The target is the tRNA threonylcarbamoyladenosine biosynthesis protein TsaE from Alphaproteobacteria.

Target sequence: MLQMGSVIFNSPEALADFAARVAAQARAGDILALSGDLGAGKSCFARGFLRGLGYQGDVPSPTFTLVQPYDTQPPVWHVDLYRLDSPDEAAALGLDEAYDDQVTLIEWPERLGALLPHDALRISIDGAGEVTRRLTVSVPPSWEGRWPRI

Starting minibinder: SHKERAMKIIDNVQEGLIEAAEEVGKENPELVSLQAPIVDLEIDDNGDILASFYALFKDKDGKEKWVDLGEQFYEPDDDTDEEFVFEGPPKIN

Predicted structure:
Amino acid sequence: MLQMGSVIFNSPEALADFAARVAAQARAGDILALSGDLGAGKSCFARGFLRGLGYQGDVPSPTFTLVQPYDTQPPVWHVDLYRLDSPDEAAALGLDEAYDDQVTLIEWPERLGALLPHDALRISIDGAGEVTRRLTVSVPPSWEGRWPRI
Amino acid sequence: SHKERAMKIIDNVQEGLIEAAEEVGKENPELVSLQAPIVDLEIDDNGDILASFYALFKDKDGKEKWVDLGEQFYEPDDDTDEEFVFEGPPKIN
């Protein structure tokens, strides 16, 4: 019933390529929750994900804008909650009302607390400050058969 | 919890998984670049865990190649077996 996994990368390019594979399986309504320390690779994952959907431009960190939409297919909101002080501030962004319309990539999902939907694909990236990175995933039932066979 | 046990397995198999993946690369020159050792865990309601092991490579043309490295079963309440089992010749997908 529960699925978990680990993927170990020796380069940011390998991590980004893997994120692109995940993107190939994504659908509007999917929520990807990206945890990890500063410099762990969350933004690298987000860039690879968007590249996997055909986006060719810059992917700046949305730390200050909070939400950066992308007109891909499916559409993507890239969300960074680092600066939020409470789940109530995150709710004011309208995330819960918009989840069905796009893929939502959430950095610092801990700031949502209980507001993070249980069906989110939860990804933790460890290894900031090291050569390698480890991606650990908790795969919700809605991703069964879609988490890259890898 | 089941998740904590799964994380312990992931931690405990990591070095052996990396070594097995590297050995496949040494034995198969067409697998030019090891991209990622991978473990996937399926956990049922009883706490039985099936761990499946893989290595993702790129060949000289940059194409991804998947190698199956085997499986390991863990029963509830078992202390995790820290050894990773390589199941013989790799499958290339």

Every structure and binding outcome here comes from computation, and none from experiment.

## Design 1: I10V

The starting binder is the first template. Its Ile10, in helix 1, rests against target Ser6 and Arg134. The I10V variant shows far poorer predicted binding and has no reliable docked position. Valine is only one carbon smaller, which suggests that the helix needs isoleucine's full reach here.

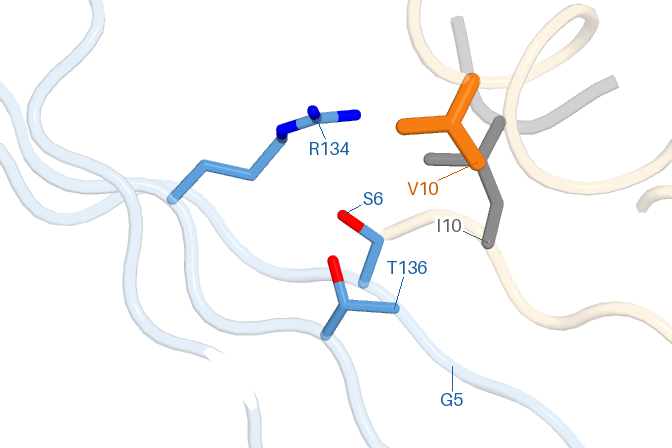
I10V near target Ser6, Arg134 and Thr136, with the old side chain in gray, the new one in orange and target residues in blue. The close-ups each come from a single predicted structure, whose polar contacts are dashed; some don't hold up in repeat predictions, and the text doesn't count them.

## Design 2: D45I+W66E

Binder Asp45, in a loop, grazes target Met1, while Trp66 on strand 3 lies against target Arg21, Arg149 and Ile150. The D45I+W66E form is predicted to grip the target less tightly. Ile45 finds no lasting contact, and Glu66 forms a salt bridge with target Arg149. That charge pair may be a poor substitute for a broad aromatic surface, though either mutation could be responsible.

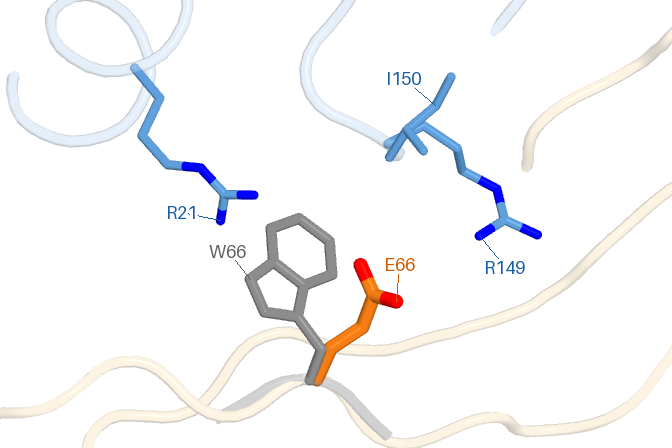
W66E beside target Arg21, Arg149 and Ile150.

## Design 3: Q14F+D40L

Gln14 in binder helix 1 touches target Ile8 and hydrogen bonds to target Arg134. Asp40 on binder strand 1 hydrogen bonds to target Gln3. Introducing Q14F+D40L sharply lowers the computed affinity, and no convincing complex emerges. Neither new side chain can form those hydrogen bonds, a plausible cause, but their effects can't be separated.

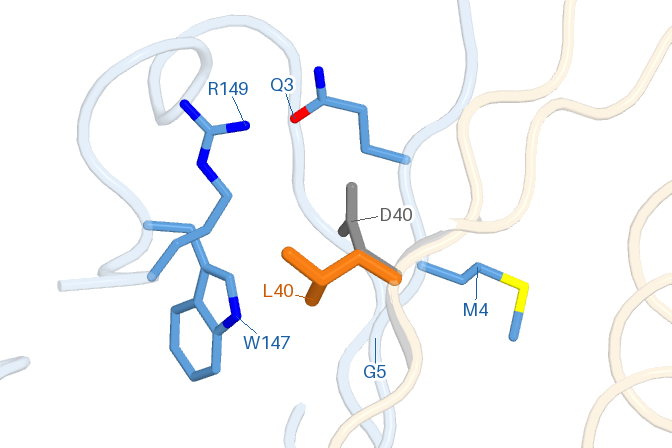
D40L with target Gln3, Trp147 and Arg149.

## Design 4: D40P

Here binder Asp40, the partner of target Gln3, changes alone. Following D40P, the modelled complex shows severely impaired binding, with no dependable arrangement to inspect. Proline removes the carboxylate and constrains the backbone. It probably distorts strand 1 just where the flanking Val39 and Leu41 bond to the target's backbone.

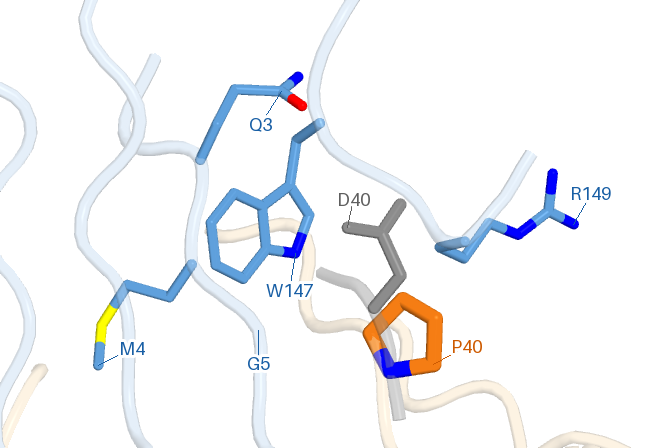
D40P alongside target Gln3, Met4 and Gly5.

## Design 5: D40G+I43M

This design changes Asp40 together with Ile43, further along strand 1, which meets target Leu2 through both backbone hydrogen bonding and side-chain packing. Modelled with the target, D40G+I43M seems a much weaker binder, and its placement is uncertain. Glycine loses the side-chain bond to target Gln3 and tends to loosen strands, although methionine may share the blame.

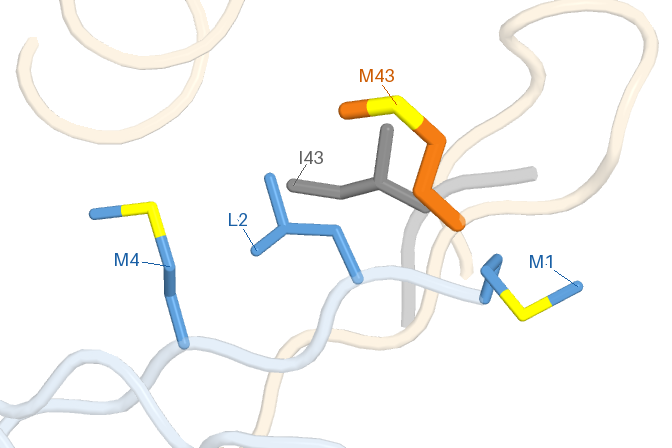
I43M, laid onto the template's pose, near target Met1, Leu2 and Met4.

## Design 6: I43V

Now binder Ile43, which leans on target Leu2, is shortened by itself. The I43V variant shows poorer predicted binding. Val43 keeps both the backbone bond and the packing, but binder Lys3 loses touch with target Leu2. The contacts at the mutated position don't explain the drop.

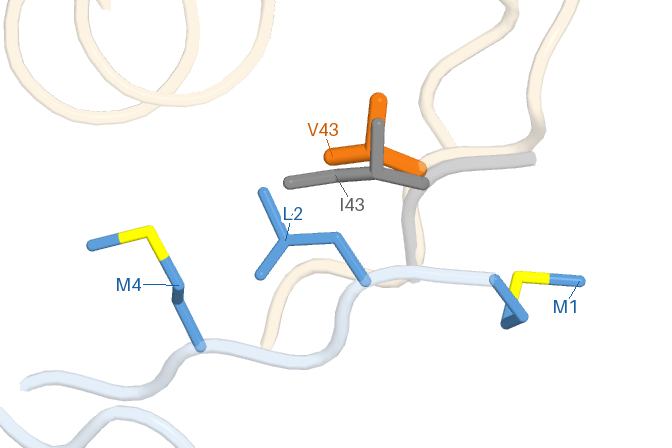
I43V next to target Met1, Leu2 and Met4.

## Design 7: H2Y+E42L

Binder His2, at the start of helix 1, has no stable target contact, and Glu42 on strand 1 only brushes target Leu2. The H2Y+E42L form is predicted to grip more tightly and becomes the template.

Tyr2 lightly touches target Leu2, and Leu42 settles against target Gln3. Elsewhere, binder Ile10 gains target Gly5 while binder Trp66 loses target Ile150. Extra nonpolar packing along the paired strands may be what helps, but neither mutation can be credited alone.

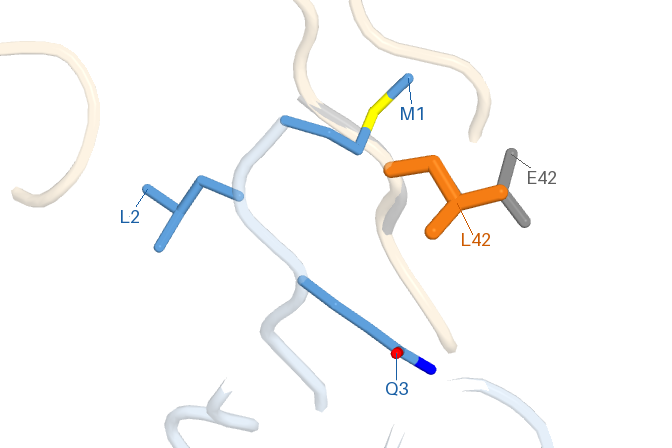
E42L with target Met1, Leu2 and Gln3.

## Design 8: I43F+W66Y

In the new template, Ile43 still pairs with target Leu2, and Trp66 covers target Arg21 and Arg149. Introducing I43F+W66Y greatly lowers the expected affinity.

Phe43 keeps the backbone bond and touches target Leu2 and Met4. Tyr66 hydrogen bonds to target Arg21 and meets target Ile150. Meanwhile, binder Lys3, Met7 and Ile10 lose their packing against target Leu2, Met4 and Gly5, respectively. The phenyl ring may be wedging helix 1 away, though losing tryptophan could also be costly.

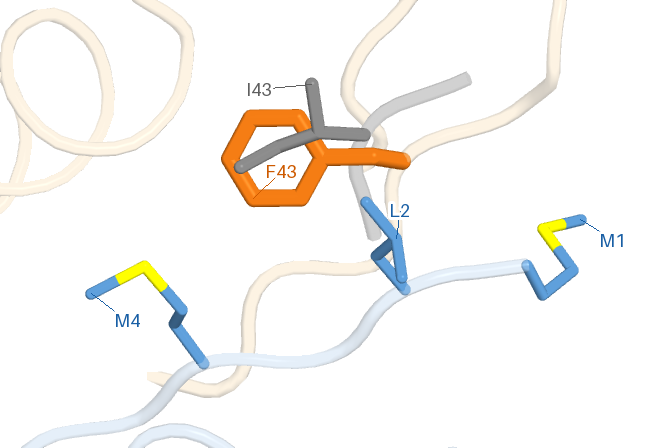
I43F near target Met1, Leu2 and Met4.

## Design 9: E87Y

Glu87 sits in a binder loop with no persistent target contact. Following E87Y, predicted binding is essentially unchanged, so the template stays. Tyr87 doesn't engage the target either, which probably explains why its chemistry matters so little, despite some shifts in packing elsewhere.

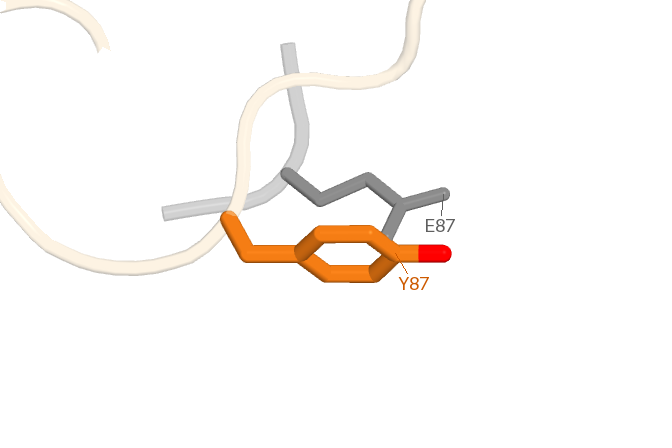
E87Y, with no target residue close enough to draw.

## Design 10: A36L+D68Q

Ala36 on binder strand 1 sits against target Phe9, while Asp68 on strand 3 has no regular partner on the target. In the model, A36L+D68Q appears to be a weaker binder. Leu36 reaches target Val7 as well as Phe9, and Gln68 stays unengaged. Binder Ile10 trades target Gly5 for Arg134, and binder Val39 stops packing against target Ser6. Leucine may crowd a spot suited to alanine, or the lost negative charge may matter.

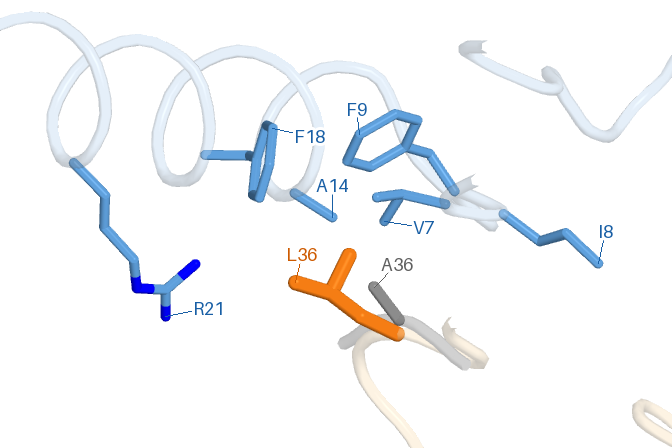
A36L among target Val7, Phe9, Ala14 and Phe18.

## Design 11: L41I

Binder Leu41, on strand 1, bonds backbone to backbone with target Met4. The L41I variant shows about the same computed binding and isn't kept. Ile41 preserves that bond, although a few packing contacts nearby drop out. A main-chain interaction can presumably be made equally well by either isomer.

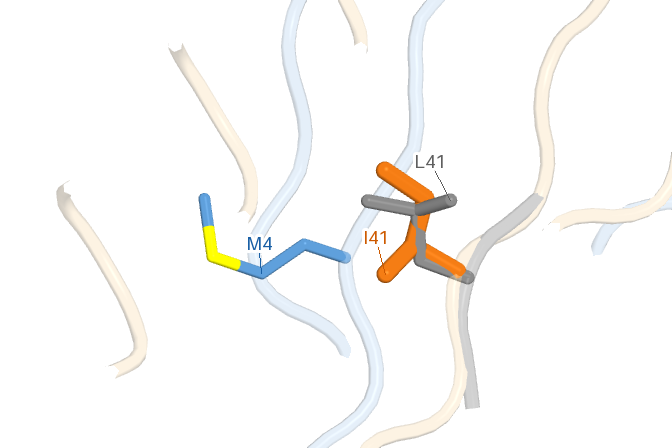
L41I beside target Met4.

## Design 12: K3F+I10L

Both mutations fall in binder helix 1. Lys3 lies against target Leu2 and Met4, close to the like charge of target Arg122, and Ile10 rests on target Gly5. The K3F+I10L form is predicted to grip far less tightly.

Phe3 retains only target Met4, Leu10 shifts to target Ser6, and binder Val39 loses its packing on that serine. Any relief of charge repulsion seems outweighed. Together with I10V, this suggests that position 10 needs isoleucine's particular shape, though Phe3 may contribute to the loss.

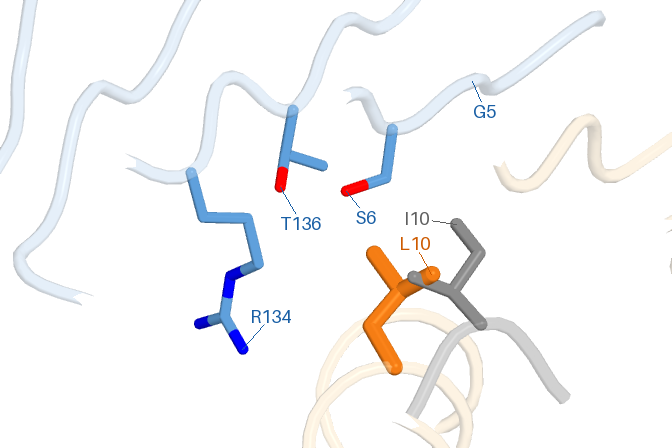
I10L with target Gly5, Ser6, Arg134 and Thr136.

## Design 13: L34Q

Leu34, early in binder strand 1, makes only glancing contact with target Asn10. Introducing L34Q lowers the predicted affinity. Gln34 touches that asparagine just as lightly, while binder Lys3, Val39 and Asp44 lose packing against target Leu2, Ser6 and Met1. The same losses accompany the neutral L41I, so the contacts leave this result unexplained.

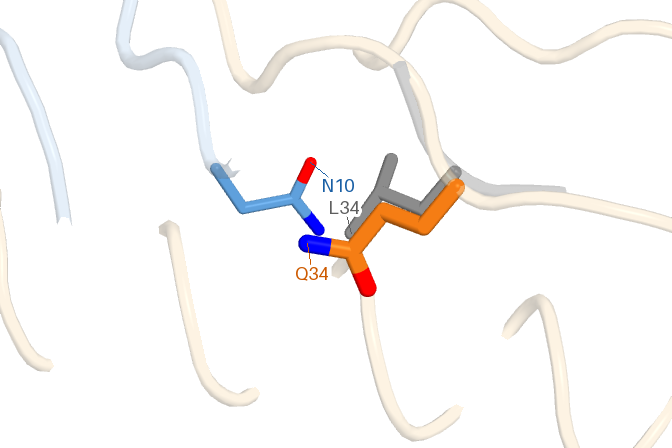
L34Q next to target Asn10.

## Design 14: I43Q

This mutation puts a polar side chain where binder Ile43 meets target Leu2. Following I43Q, the modelled complex shows roughly unchanged binding, and the template keeps isoleucine. Gln43 holds the backbone bond but gives up the packing. Binder Tyr2 now hydrogen bonds to the backbone of target Leu2 and Met4 and leans on that methionine. This may compensate, an option the earlier I43V design lacks because it has no Tyr2.

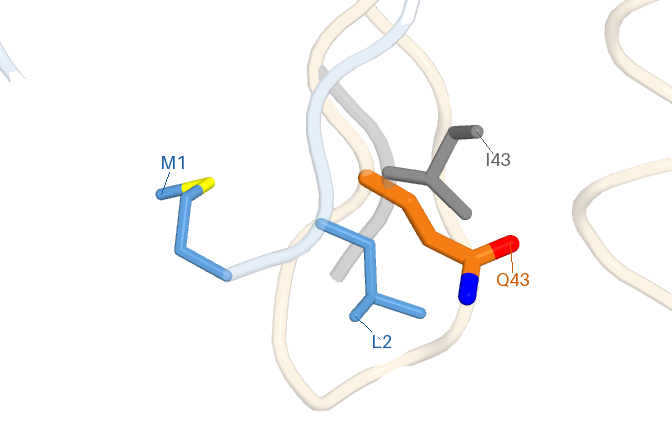
I43Q near target Met1 and Leu2.

## Design 15: Q14K+I43V

Binder Gln14 contacts target Ile8 and Arg134, and binder Ile43 contacts target Leu2. Modelled in complex, Q14K+I43V looks like a far weaker binder, with no trustworthy docking geometry. Lysine would put a positive charge beside the arginine and cannot accept its hydrogen bond. That is a likely problem, but I43V is unfavorable alone in the starting binder, so both may contribute.

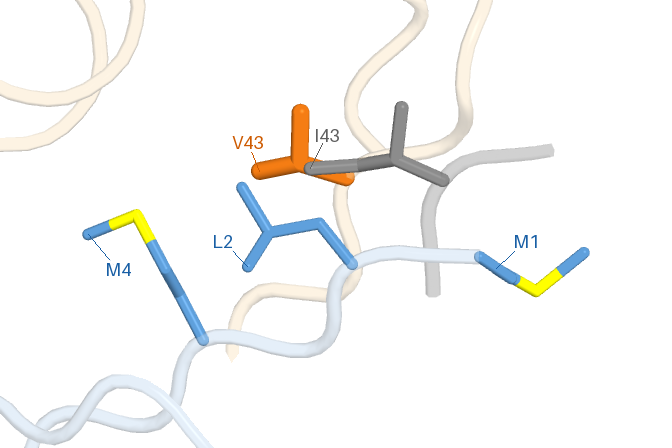
I43V alongside target Met1, Leu2 and Met4.

## Design 16: P37A

Pro37, within binder strand 1, rests against target Ile8 and hydrogen bonds to its backbone. The P37A variant shows better predicted binding and becomes the template, with H2Y+E42L carried along.

Ala37 keeps the backbone bond without the side-chain packing. Binder Gln35 gains a backbone bond to target Asn10, while binder Lys3 leaves target Leu2. Proline lacks an amide hydrogen and fits poorly in regular sheets, so alanine probably lets this stretch pair more naturally with the target.

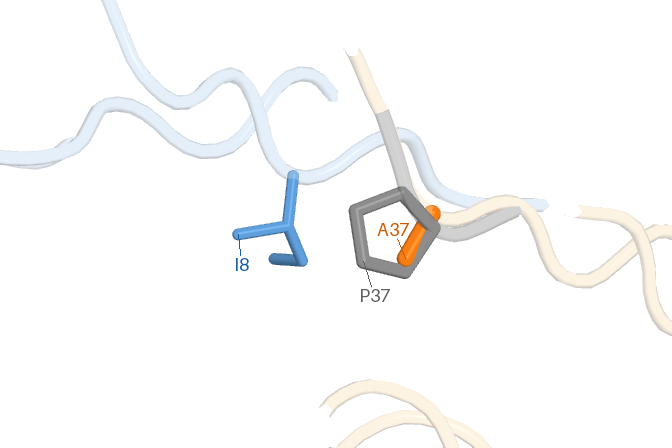
P37A beside target Ile8.

## Design 17: L42V

Leu42 on the template's strand 1 lies against target Gln3. The L42V form is expected to grip about as tightly and isn't adopted. Val42 touches target Met1 instead. Valine suits strands well, and one modest packing contact apparently substitutes for the other.

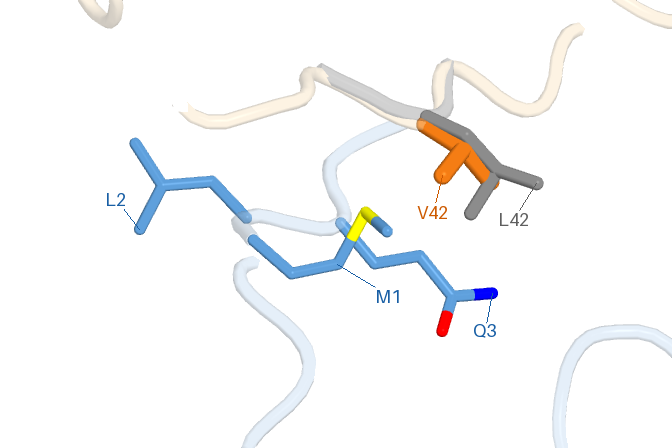
L42V with target Met1, Leu2 and Gln3.

## Design 18: Q35I

Gln35 on binder strand 1 bonds to the backbone of target Asn10 and touches target Ala14. Introducing Q35I leaves the predicted affinity about level, so the template stands. Ile35 still meets target Ala14, but the backbone bonds from binder positions 34 and 35 to target Asn10 disappear. Nonpolar packing may offset them, or they may simply contribute little.

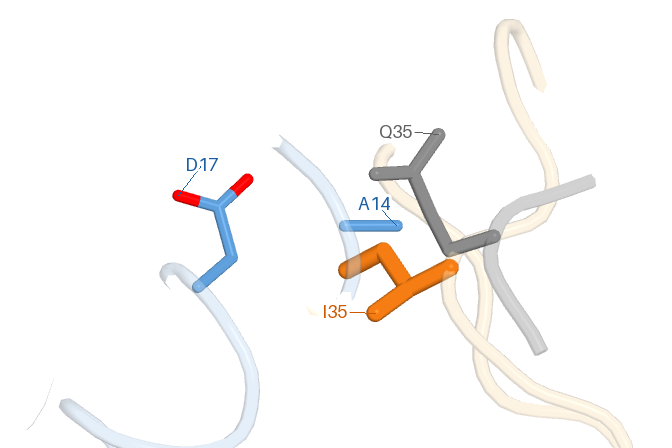
Q35I near target Ala14 and Asp17.

## The resulting binder

The best design overall is H2Y+P37A+E42L, predicted to bind far better than the starting binder and modelled with a confident interface.

Final sequence: SYKERAMKIIDNVQEGLIEAAEEVGKENPELVSLQAAIVDLLIDDNGDILASFYALFKDKDGKEKWVDLGEQFYEPDDDTDEEFVFEGPPKIN

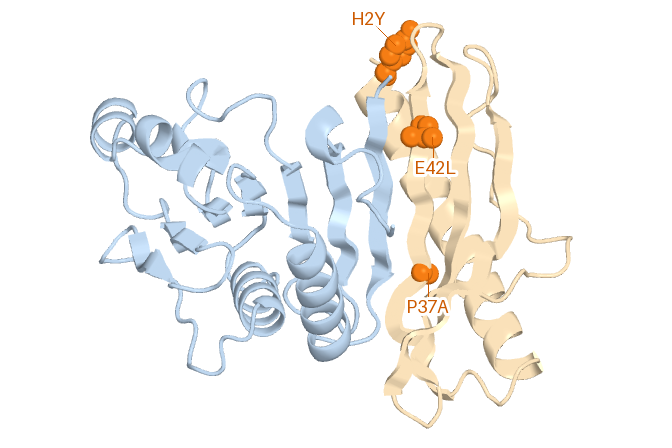
The whole final complex, with the target in pale blue, the binder in pale orange and the side chains changed by H2Y+P37A+E42L as orange spheres.

## What this target wants

The predictions favor a binder strand that pairs with the target's N-terminal strand. Binder Gln35, Ala37, Val39, Leu41 and Ile43 bond to the backbone of target Asn10, Ile8, Ser6, Met4 and Leu2, respectively. Alanine is preferred to proline at binder position 37, and leucine or valine serves at 42. Position 41 accepts leucine or isoleucine, and 43 accepts isoleucine or, at least with Tyr2 present, glutamine. Binder Asp40 is best left facing target Gln3, since every design replacing it fares much worse.

Helix 1 supports this pairing. The models favor keeping binder Ile10 against target Gly5 and Ser6, and binder Asp11 and Gln14 as acidic and polar partners for target Arg134. On strands 2 and 3, binder Trp66 spreads across target Arg21, Pro148 and Arg149, while binder Lys58, Glu64 and Asp68 form salt bridges with target Asp17, Arg21 and Arg149.

In the binder, the predictions argue against valine at 10 or 43, proline at 40 and glutamine at 34. With less certainty, because the evidence comes from paired mutations, they also discourage replacing Gln14 or Trp66 and adding bulk at 36 or 43.